# Editing a nanobody against a Bacillus cereus group protein

The target is the group-specific protein of the Bacillus cereus group, or possibly one domain of it: MKQVKHNDFYFGKVKWNEMFEDELDLVNALKLIEIDKFKKNCNGYEFIEGFQKTLMRKGELSKPQMTQLKRLAKQVYKYHNNL

The starting nanobody is: QVQLQESGGGLVQAGGSLRLSCAASGGMSLFETVAWFRQAPGKAREFAAGIRLSDGSTDYEDSVKGRFTISRDNAKNTMYLQMNSLKPEDTAVYYCAAGIFDFEEIPPGEEDYFYWGKGTQVTVSS

This is the structural model for those sequences.
Amino acid sequence: MKQVKHNDFYFGKVKWNEMFEDELDLVNALKLIEIDKFKKNCNGYEFIEGFQKTLMRKGELSKPQMTQLKRLAKQVYKYHNNL
Amino acid sequence: QVQLQESGGGLVQAGGSLRLSCAASGGMSLFETVAWFRQAPGKAREFAAGIRLSDGSTDYEDSVKGRFTISRDNAKNTMYLQMNSLKPEDTAVYYCAAGIFDFEEIPPGEEDYFYWGKGTQVTVSS
């Protein structure tokens, strides 16, 4: 997981590959999310939970699912960095 | 448990102005995109205006461009729609909507907005 400045995260244009090293880094971060804690400060728990369920059942996300997870990367990063 | 709440709707004469407000319980900076949709009686709900919160870029439906301005106030966790030169055709219920997906462009379709307010009525009389 990469370091992102607070102002860049909230008010800048930050892409998923500026927050995570690669897709594996993002998927590992996704797996570690505790949904009840995620709900407190992050948006989109329904999608996060769905991705986690797919990983448990199939071992991987489809290409479209990975693309959607990348679009949610700020929420995943926010969770892990208490932002 | 994000909640969006619109305010500022009402009755106004043609040529007048209104400012709609949308407040989010968790703050606007948690979203990627915030938009106003509107639904005229007997019509489908349609995109009116949107703003991408990461860079402040905006987009407008052609019929409101130049008359409507979307903006945000991060200090108040509030998004605004300034509506000038109002026409009877602008009569509709106006909905605040928020998206959490980082698209390259502001999505015009309601299917990409997962959080919605209950709407506020705007009525423009002749």

The site combines helices and loops. Target Phe47 and Leu72 offer a hydrophobic patch, Phe9, Tyr10 and Phe11 form an aromatic stretch, Asn43 and Gln75 supply amides, and Lys13, Arg71, Lys74 and Lys78 bring positive charge. The nanobody meets this surface with its three binding loops, CDR1, CDR2 and CDR3. Residues are numbered sequentially along each chain, without an antibody numbering scheme.

Every structure and every effect on binding described here comes from computational prediction, and none has been measured. Each step applies its edits to the best design so far, and they are discarded unless the text says they are kept.

1. Is p.Phe101Leu + p.Phe114Tyr good or bad for binding? Bad, according to the prediction. In CDR3, Phe101 rests against target Phe47, Gln68, Arg71 and Leu72, whereas the smaller leucine reaches only Arg71 and Leu72. Binder Tyr114 keeps the old contact with target Phe47 and adds a hydrogen bond to Glu46, but the nanobody shifts and its Asp55 loses a salt bridge to target Lys13. The new bond apparently cannot make up for these losses.

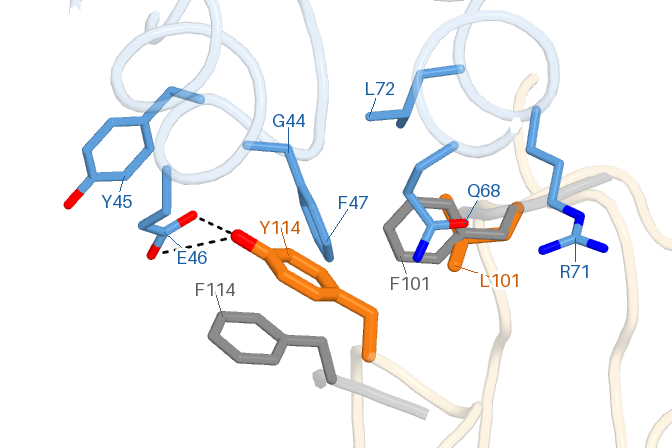
The edits p.Phe101Leu + p.Phe114Tyr, with old side chains in gray, new ones in orange, and target residues including Glu46, Phe47 and Arg71 in blue. In every panel, a dashed line is a polar contact in that particular model; only those that persist from model to model count as bonds in the text.

2. What happens to binding if we go with p.Glu32Leu + p.Ser54Asn? It is predicted to get much weaker. Glu32 in CDR1 only grazes target Lys74, and Ser54 in CDR2 brushes target Phe11, Gly12 and Lys13. Yet the variant cannot be placed reliably on the target, a result that such light contacts do not explain.

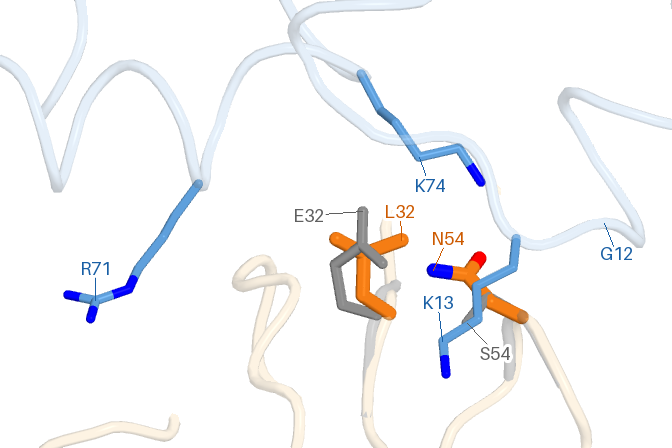
The edits p.Glu32Leu + p.Ser54Asn, laid onto the earlier pose, with target Gly12, Lys13, Arg71 and Lys74.

3. Is it true that p.Phe101Tyr + p.Phe103Trp would leave binding unaffected? No, predicted binding drops sharply. Both original CDR3 rings lie against target Arg71, and Phe101 also covers the hydrophobic patch. With both enlarged, no dependable bound arrangement emerges. The tyrosine hydroxyl may be hard to bury, or the tryptophan too bulky, and this step cannot tell the two apart.

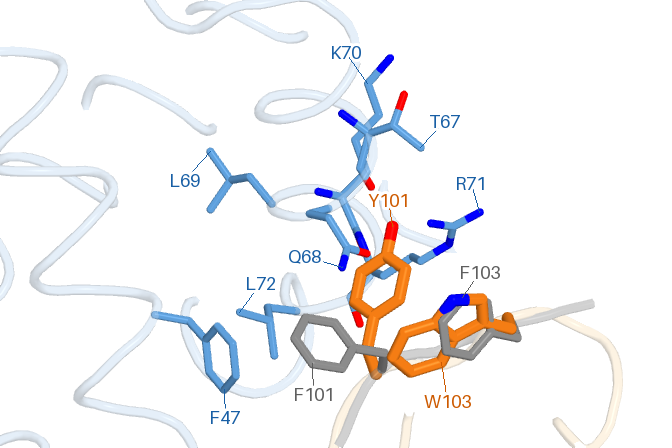
The edits p.Phe101Tyr + p.Phe103Trp, laid onto the earlier pose, with target Phe47, Gln68, Arg71 and Leu72.

4. Good or bad for binding: p.Phe31Leu + p.Phe101Tyr + p.Phe114His? Very bad, in the model. Beforehand, binder Phe31 skims target Asn43, while binder Phe101 and Phe114 both lean on target Phe47. Afterwards the nanobody's position is uncertain. Tyrosine at 101 is shared with step 3, which casts suspicion on it, although it comes with other edits both times.

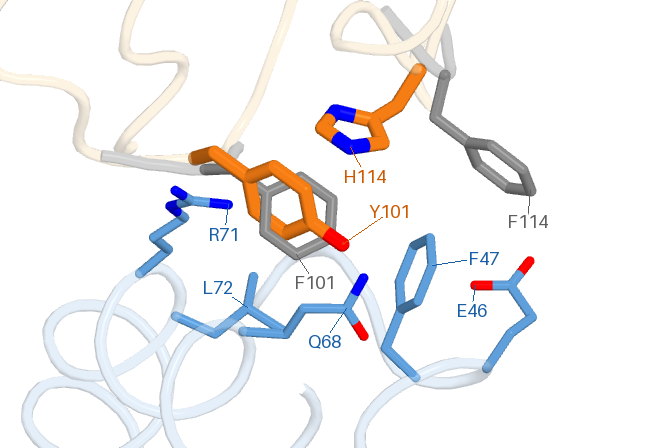
The edits p.Phe101Tyr + p.Phe114His beside target Glu46, Phe47, Arg71 and Leu72.

5. What happens to binding with p.Ser29Gly + p.Phe103Met + p.Phe114Asn? It is predicted to improve greatly, and all three edits are kept. In CDR1, Ser29 sits against target Tyr10; Gly29 instead makes a backbone hydrogen bond to target Asn43, and neighboring binder Leu30 settles onto target Tyr10 and Lys74. Glycine allows backbone angles that other residues resist, which may let the loop fit more closely. In CDR3, Met103 preserves the packing on target Arg71, while Asn114 gives up most of the contact with target Phe47. The new contacts point to CDR1, though no edit is tested alone.

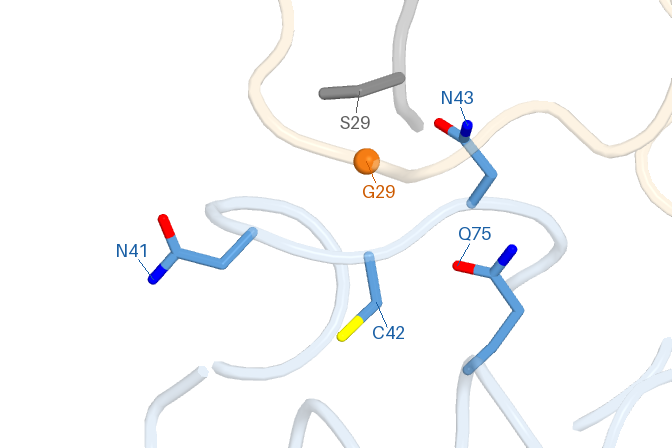
The edit p.Ser29Gly, with the old binder laid onto the new pose, near target Asn43 and Gln75.

6. Would p.Gly29Ser + p.Arg52Tyr leave binding as it is? No, computed binding falls a long way. Binder Ser29 loses the glycine's hydrogen bond and hardly reaches target Asn43. In CDR2, Tyr52 lies against target Lys13, where arginine had placed one positive charge near another, and binder Leu30 gains contact with target Gln75. Those changes look helpful, so losing the glycine is the likelier cause.

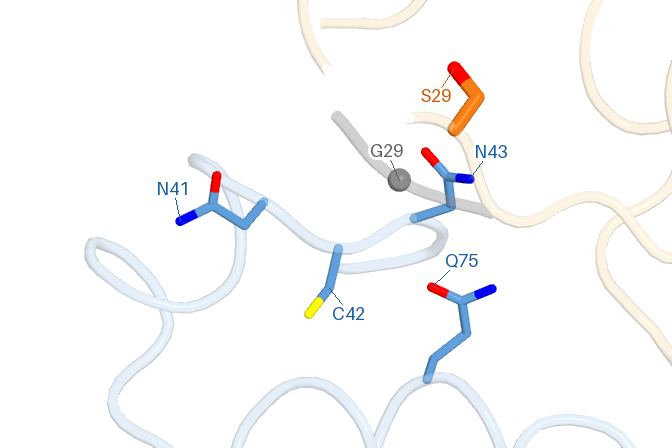
The edit p.Gly29Ser beside target Asn41, Cys42, Asn43 and Gln75.

7. Is p.Met28Leu + p.Phe101Pro good or bad for binding? The prediction is very bad. Binder Met28 bonds to target Lys78 through its backbone, which leucine could in principle also do. Proline at 101, however, removes the aromatic ring from the hydrophobic patch and constrains the CDR3 backbone. It seems the more disruptive edit, but there is no trustworthy model of the new complex to check.

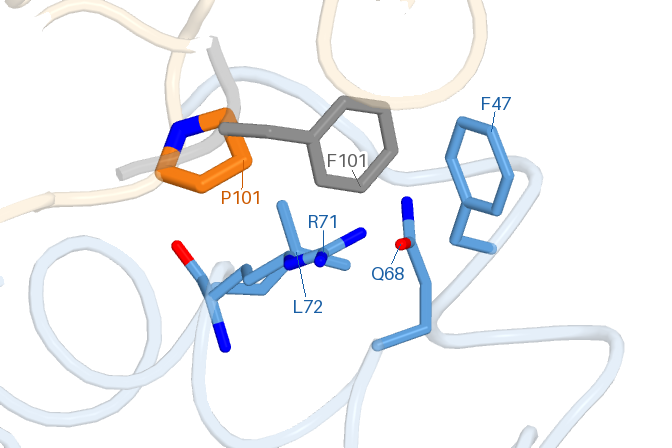
The edit p.Phe101Pro among target Phe47, Gln68, Arg71 and Leu72.

8. What does p.Met28Asp + p.Arg52Glu do to binding? Predicted binding improves, and both edits are carried forward. Binder Asp28 loses the backbone bond to target Lys78 and sits loosely near Lys40, Asn41 and Lys78. Binder Glu52 has no lasting contact, but the arginine beside target Lys13 is gone. Since no new bond appears, a better charge match with this lysine-rich surface is a plausible explanation.

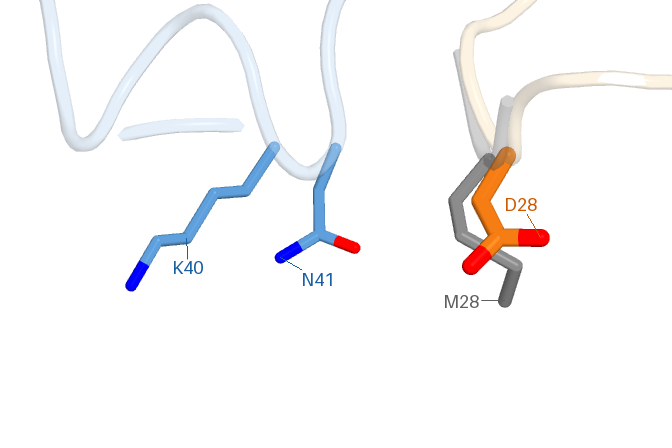
The edit p.Met28Asp near target Lys40 and Asn41.

9. Is it true that binding is indifferent to p.Ser54Arg + p.Ile100Ser? No, it is expected to drop steeply. Binder Ser54 shares a backbone hydrogen bond with target Gly12, and Ile100 in CDR3 nestles against target Asn43, Phe47 and Leu72. The variant finds no convincing placement. Serine probably leaves the hydrophobic patch poorly covered, while arginine may be repelled by target Lys13.

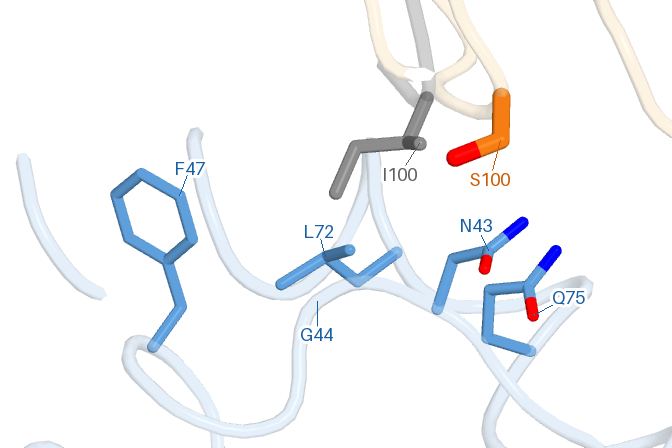
The edit p.Ile100Ser with target Asn43, Phe47 and Leu72.

10. Good or bad for binding: p.Glu32Asp + p.Ile100Phe? Bad by a wide margin, as computed. Binder residue 32, only lightly touching target Lys74, keeps its charge but shortens, and residue 100 trades a branched chain for a broad ring at the hydrophobic patch. The resulting complex is too uncertain to read. Together with step 9, this suggests that position 100 needs the shape of isoleucine as well as its oiliness, although position 32 also changes in the unsuccessful step 2.

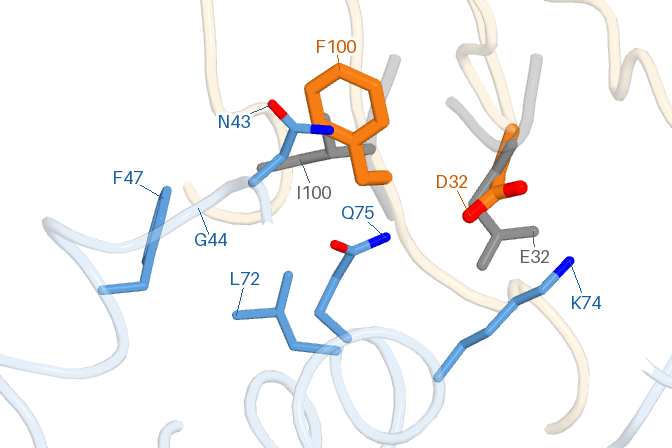
The edits p.Glu32Asp + p.Ile100Phe with target Asn43, Phe47, Leu72 and Lys74.

11. What happens if we go with p.Asp28Gln + p.Asp55Lys? Very little: predicted binding is roughly unchanged, and the edits are not kept. Binder Gln28 stays loosely near target Lys40, Asn41 and Lys78, and binder Lys55 lies against target Lys13 as the aspartate did. That target lysine gains a salt bridge to binder Asp102 and a hydrogen bond to the backbone of binder Met103. The less favorable overall charge may cancel these gains.

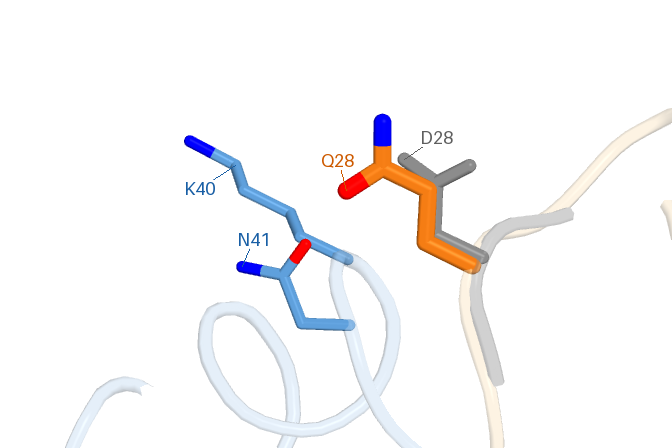
The edit p.Asp28Gln near target Lys40 and Asn41.

12. Would binding be unaffected by p.Gly29His + p.Phe31His + p.Asp102Glu? No, the model has it falling heavily. Before the edits, binder Gly29 bonds to target Asn43, which binder Phe31 just touches, and binder Asp102 holds target Arg71 through packing and a bond between backbones. No reliable pose remains. A bulky replacement for the glycine could disturb CDR1, in line with step 6, but the other edits may contribute.

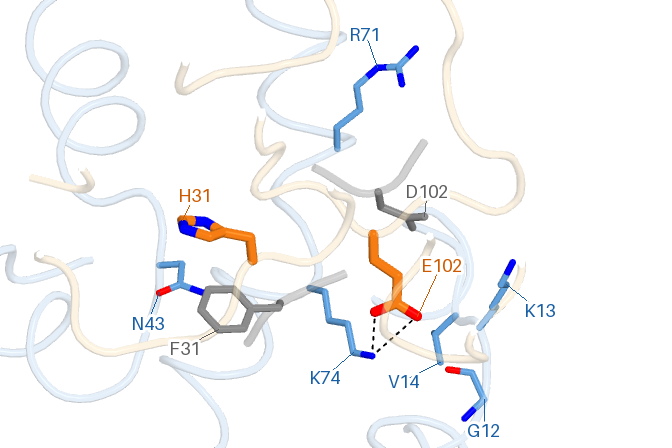
The edits p.Phe31His + p.Asp102Glu with target Lys13, Asn43, Arg71 and Lys74.

13. Is p.Asp28Thr + p.Phe101Glu + p.Asp102Glu good or bad? Very bad for predicted binding. Binder Glu101 forms a hydrogen bond to target Gln68 and a salt bridge to Arg71, but lacks the ring's contact with target Phe47. Binder Thr28 bonds to the backbone of target Lys40, and binder Glu102 keeps the backbone bond to target Arg71 while its packing moves to Lys13. Among other changes, binder Glu32 gains a salt bridge to target Lys74 as binder Leu30 loses touch with that lysine. New polar bonds must pay for displacing water, so they may be poor compensation for lost hydrophobic packing.

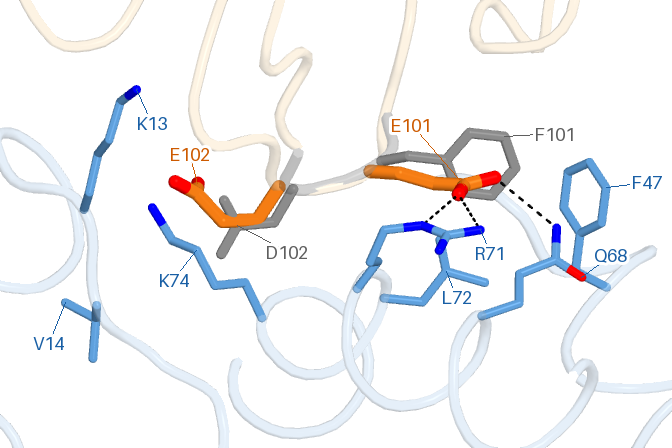
The edits p.Phe101Glu + p.Asp102Glu with target Lys13, Phe47, Gln68 and Arg71.

14. What becomes of binding with p.Gly99Asp + p.Phe101Ile? It is computed to be far weaker. Gly99 in CDR3 has no stable target contact, but a charged side chain there could distort the loop. Isoleucine at 101 is hydrophobic, yet lacks the flat ring that spans target Phe47, Gln68, Arg71 and Leu72. Both explanations are tentative because the variant has no well-defined bound position.

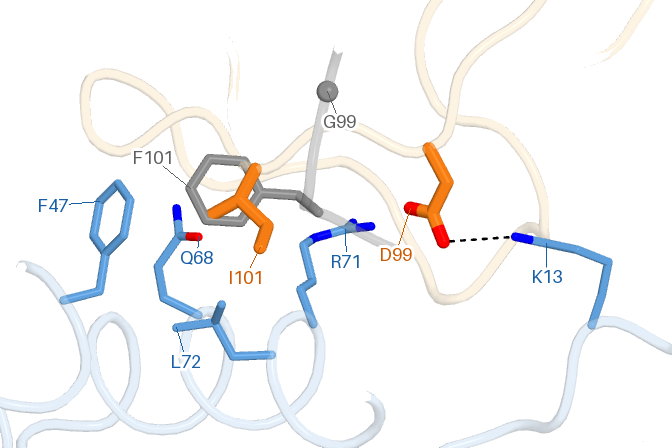
The edits p.Gly99Asp + p.Phe101Ile with target Lys13, Phe47, Arg71 and Leu72.

15. Is it true that p.Phe31Leu + p.Asp55Gln would leave binding unaffected? No, predicted binding rises, and both edits are kept. Locally little changes: binder Leu31 still skims target Asn43, and binder Gln55 still rests on target Lys13. Elsewhere, binder Ser54 packs against target Phe11, and target Lys13 gains a salt bridge to binder Asp102 and a bond to the backbone of binder Met103. The same Lys13 bonds appear in step 11, so removing Asp55 may free that lysine to engage CDR3, this time without an added positive charge beside it.

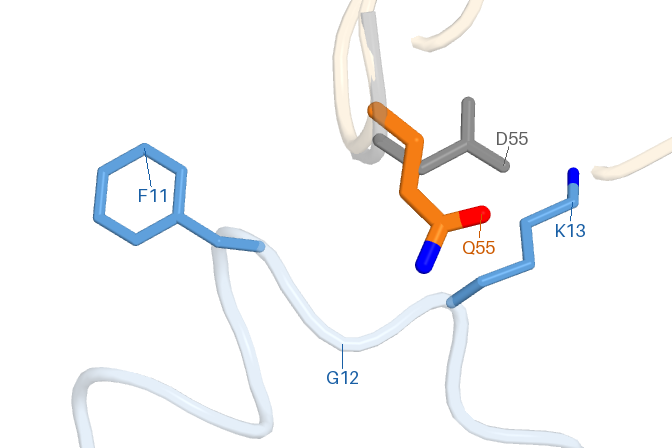
The edit p.Asp55Gln beside target Phe11, Gly12 and Lys13.

16. Good or bad for binding: p.Glu52Arg + p.Ser54Asp + p.Asp102Ile? Severely bad, by prediction. In the best design so far, binder Glu52 and Asp102 both meet target Lys13, and binder Ser54 touches target Phe11. The variant cannot be positioned with confidence. Isoleucine cannot form the salt bridge, arginine restores a like charge, and aspartate may sit poorly by an aromatic ring, so any of the three could matter.

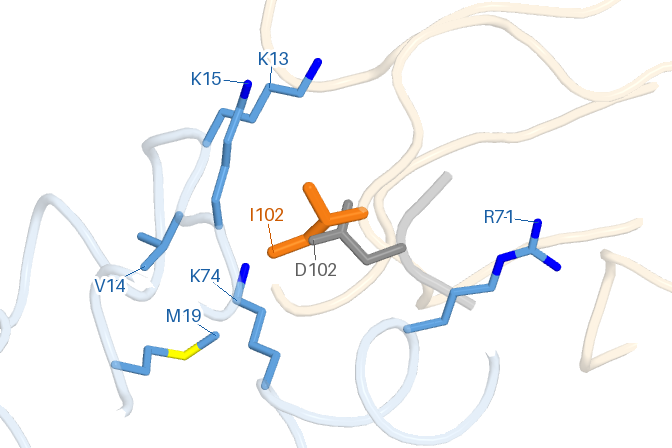
The edit p.Asp102Ile with target Lys13, Arg71 and Lys74.

17. What happens to binding with p.Gly29Ile + p.Tyr115Arg? It is expected to weaken greatly. Binder Gly29 supplies the backbone bond to target Asn43, while Tyr115 in CDR3 only brushes target Asn43 and Gly44. No clear binding mode survives. Branched isoleucine may deny CDR1 the shape that glycine permits, and arginine adds positive charge facing an already positive site.

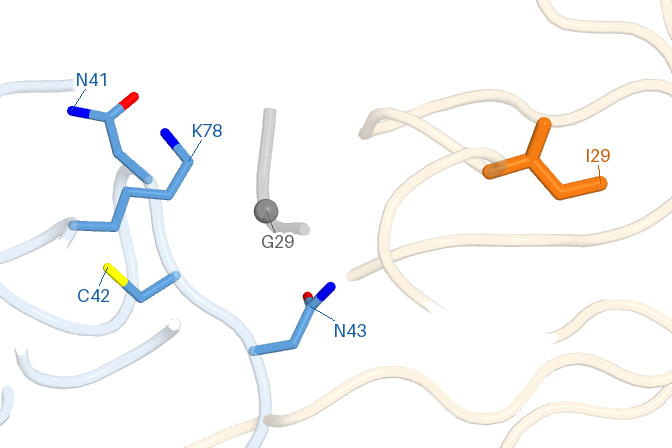
The edit p.Gly29Ile, laid onto the earlier pose, near target Asn43 and Lys78.

18. Would p.Asp28Met + p.Gly29Asp + p.Glu52Arg make no difference? No, modelled binding drops a great deal. Binder Asp29 gains packing on target Tyr10 and a salt bridge to Lys78, but the backbone bonds from binder residues 29 and 30 to target Asn43 disappear, and binder Met28 has no steady partner. Binder Arg52 again brings positive charge close to target Lys13, which loses its salt bridge to binder Asp102, and binder Ser54 comes off target Phe11. An attractive new charge pair seems unable to replace this wider network.

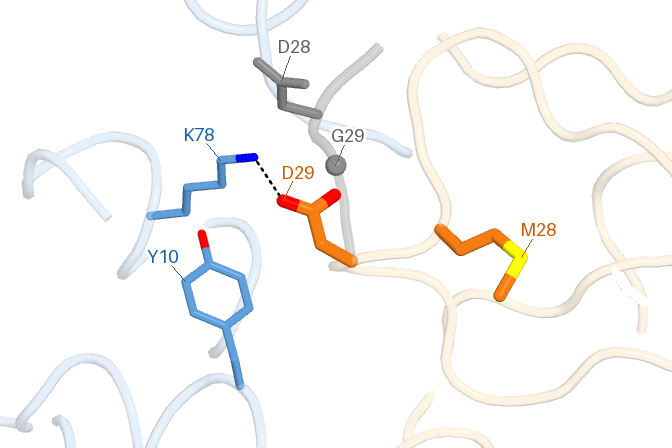
The edits p.Asp28Met + p.Gly29Asp, with the old binder laid onto the new pose, near target Tyr10 and Lys78.

19. Is p.Asp28Met + p.Met103Phe good or bad for binding? Neither, as predicted, so the best design so far stands. Binder residue 28 keeps its backbone bond to target Lys78, and binder residue 103 keeps both its backbone bond to target Lys13 and its packing on Arg71. Backbone bonds need no particular side chain, and methionine and phenylalanine can both lie along an arginine, which probably explains the tolerance.

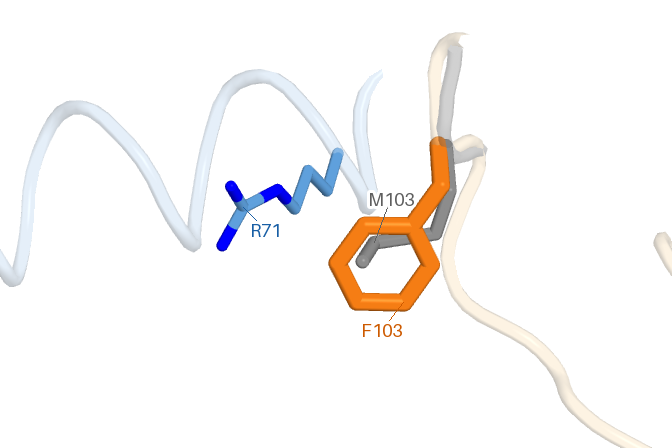
The edit p.Met103Phe against target Arg71.

The best design overall comes from step 15 and is predicted to bind far better than the start, with a confidently modelled interface. It carries p.Met28Asp + p.Ser29Gly + p.Phe31Leu + p.Arg52Glu + p.Asp55Gln + p.Phe103Met + p.Phe114Asn.

Its sequence is: QVQLQESGGGLVQAGGSLRLSCAASGGDGLLETVAWFRQAPGKAREFAAGIELSQGSTDYEDSVKGRFTISRDNAKNTMYLQMNSLKPEDTAVYYCAAGIFDMEEIPPGEEDYNYWGKGTQVTVSS

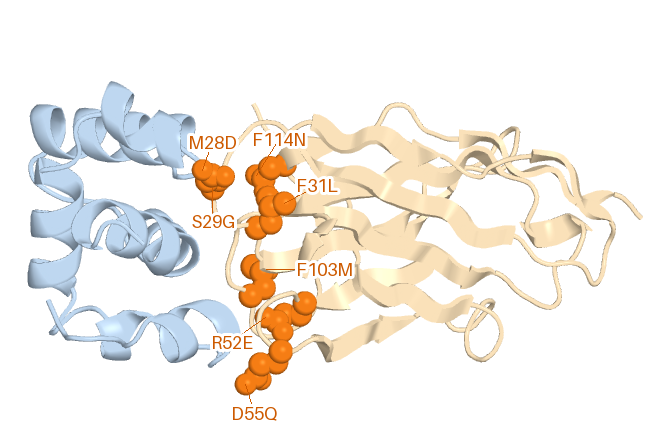
The whole final complex, with the target in pale blue, the binder in pale orange and side chains that differ from the start as orange spheres.

What does this target want from a binder? Because the edits always come in groups, preferences at single positions are inferences. In CDR3, the predictions favor isoleucine at 100 and phenylalanine at 101 over target Phe47 and Leu72, followed by aspartate at 102 to engage target Lys13 and Arg71. Position 103 accepts methionine or phenylalanine. In CDR1, they favor glycine at 29, bonded through its backbone to target Asn43, and leucine at 30, which lies against target Phe9, Tyr10 and Lys74 while its backbone bonds to Asn43 and Gln75. Binder position 28 is more forgiving.

In CDR2, the predictions favor glutamate at 52 and neutral glutamine at 55 around target Lys13, with a small serine at 54 beside target Phe11. They argue against adding a side chain at binder position 29, placing arginine at 52, reshaping residues 100 to 102, or giving up hydrophobic packing and backbone bonds for new salt bridges.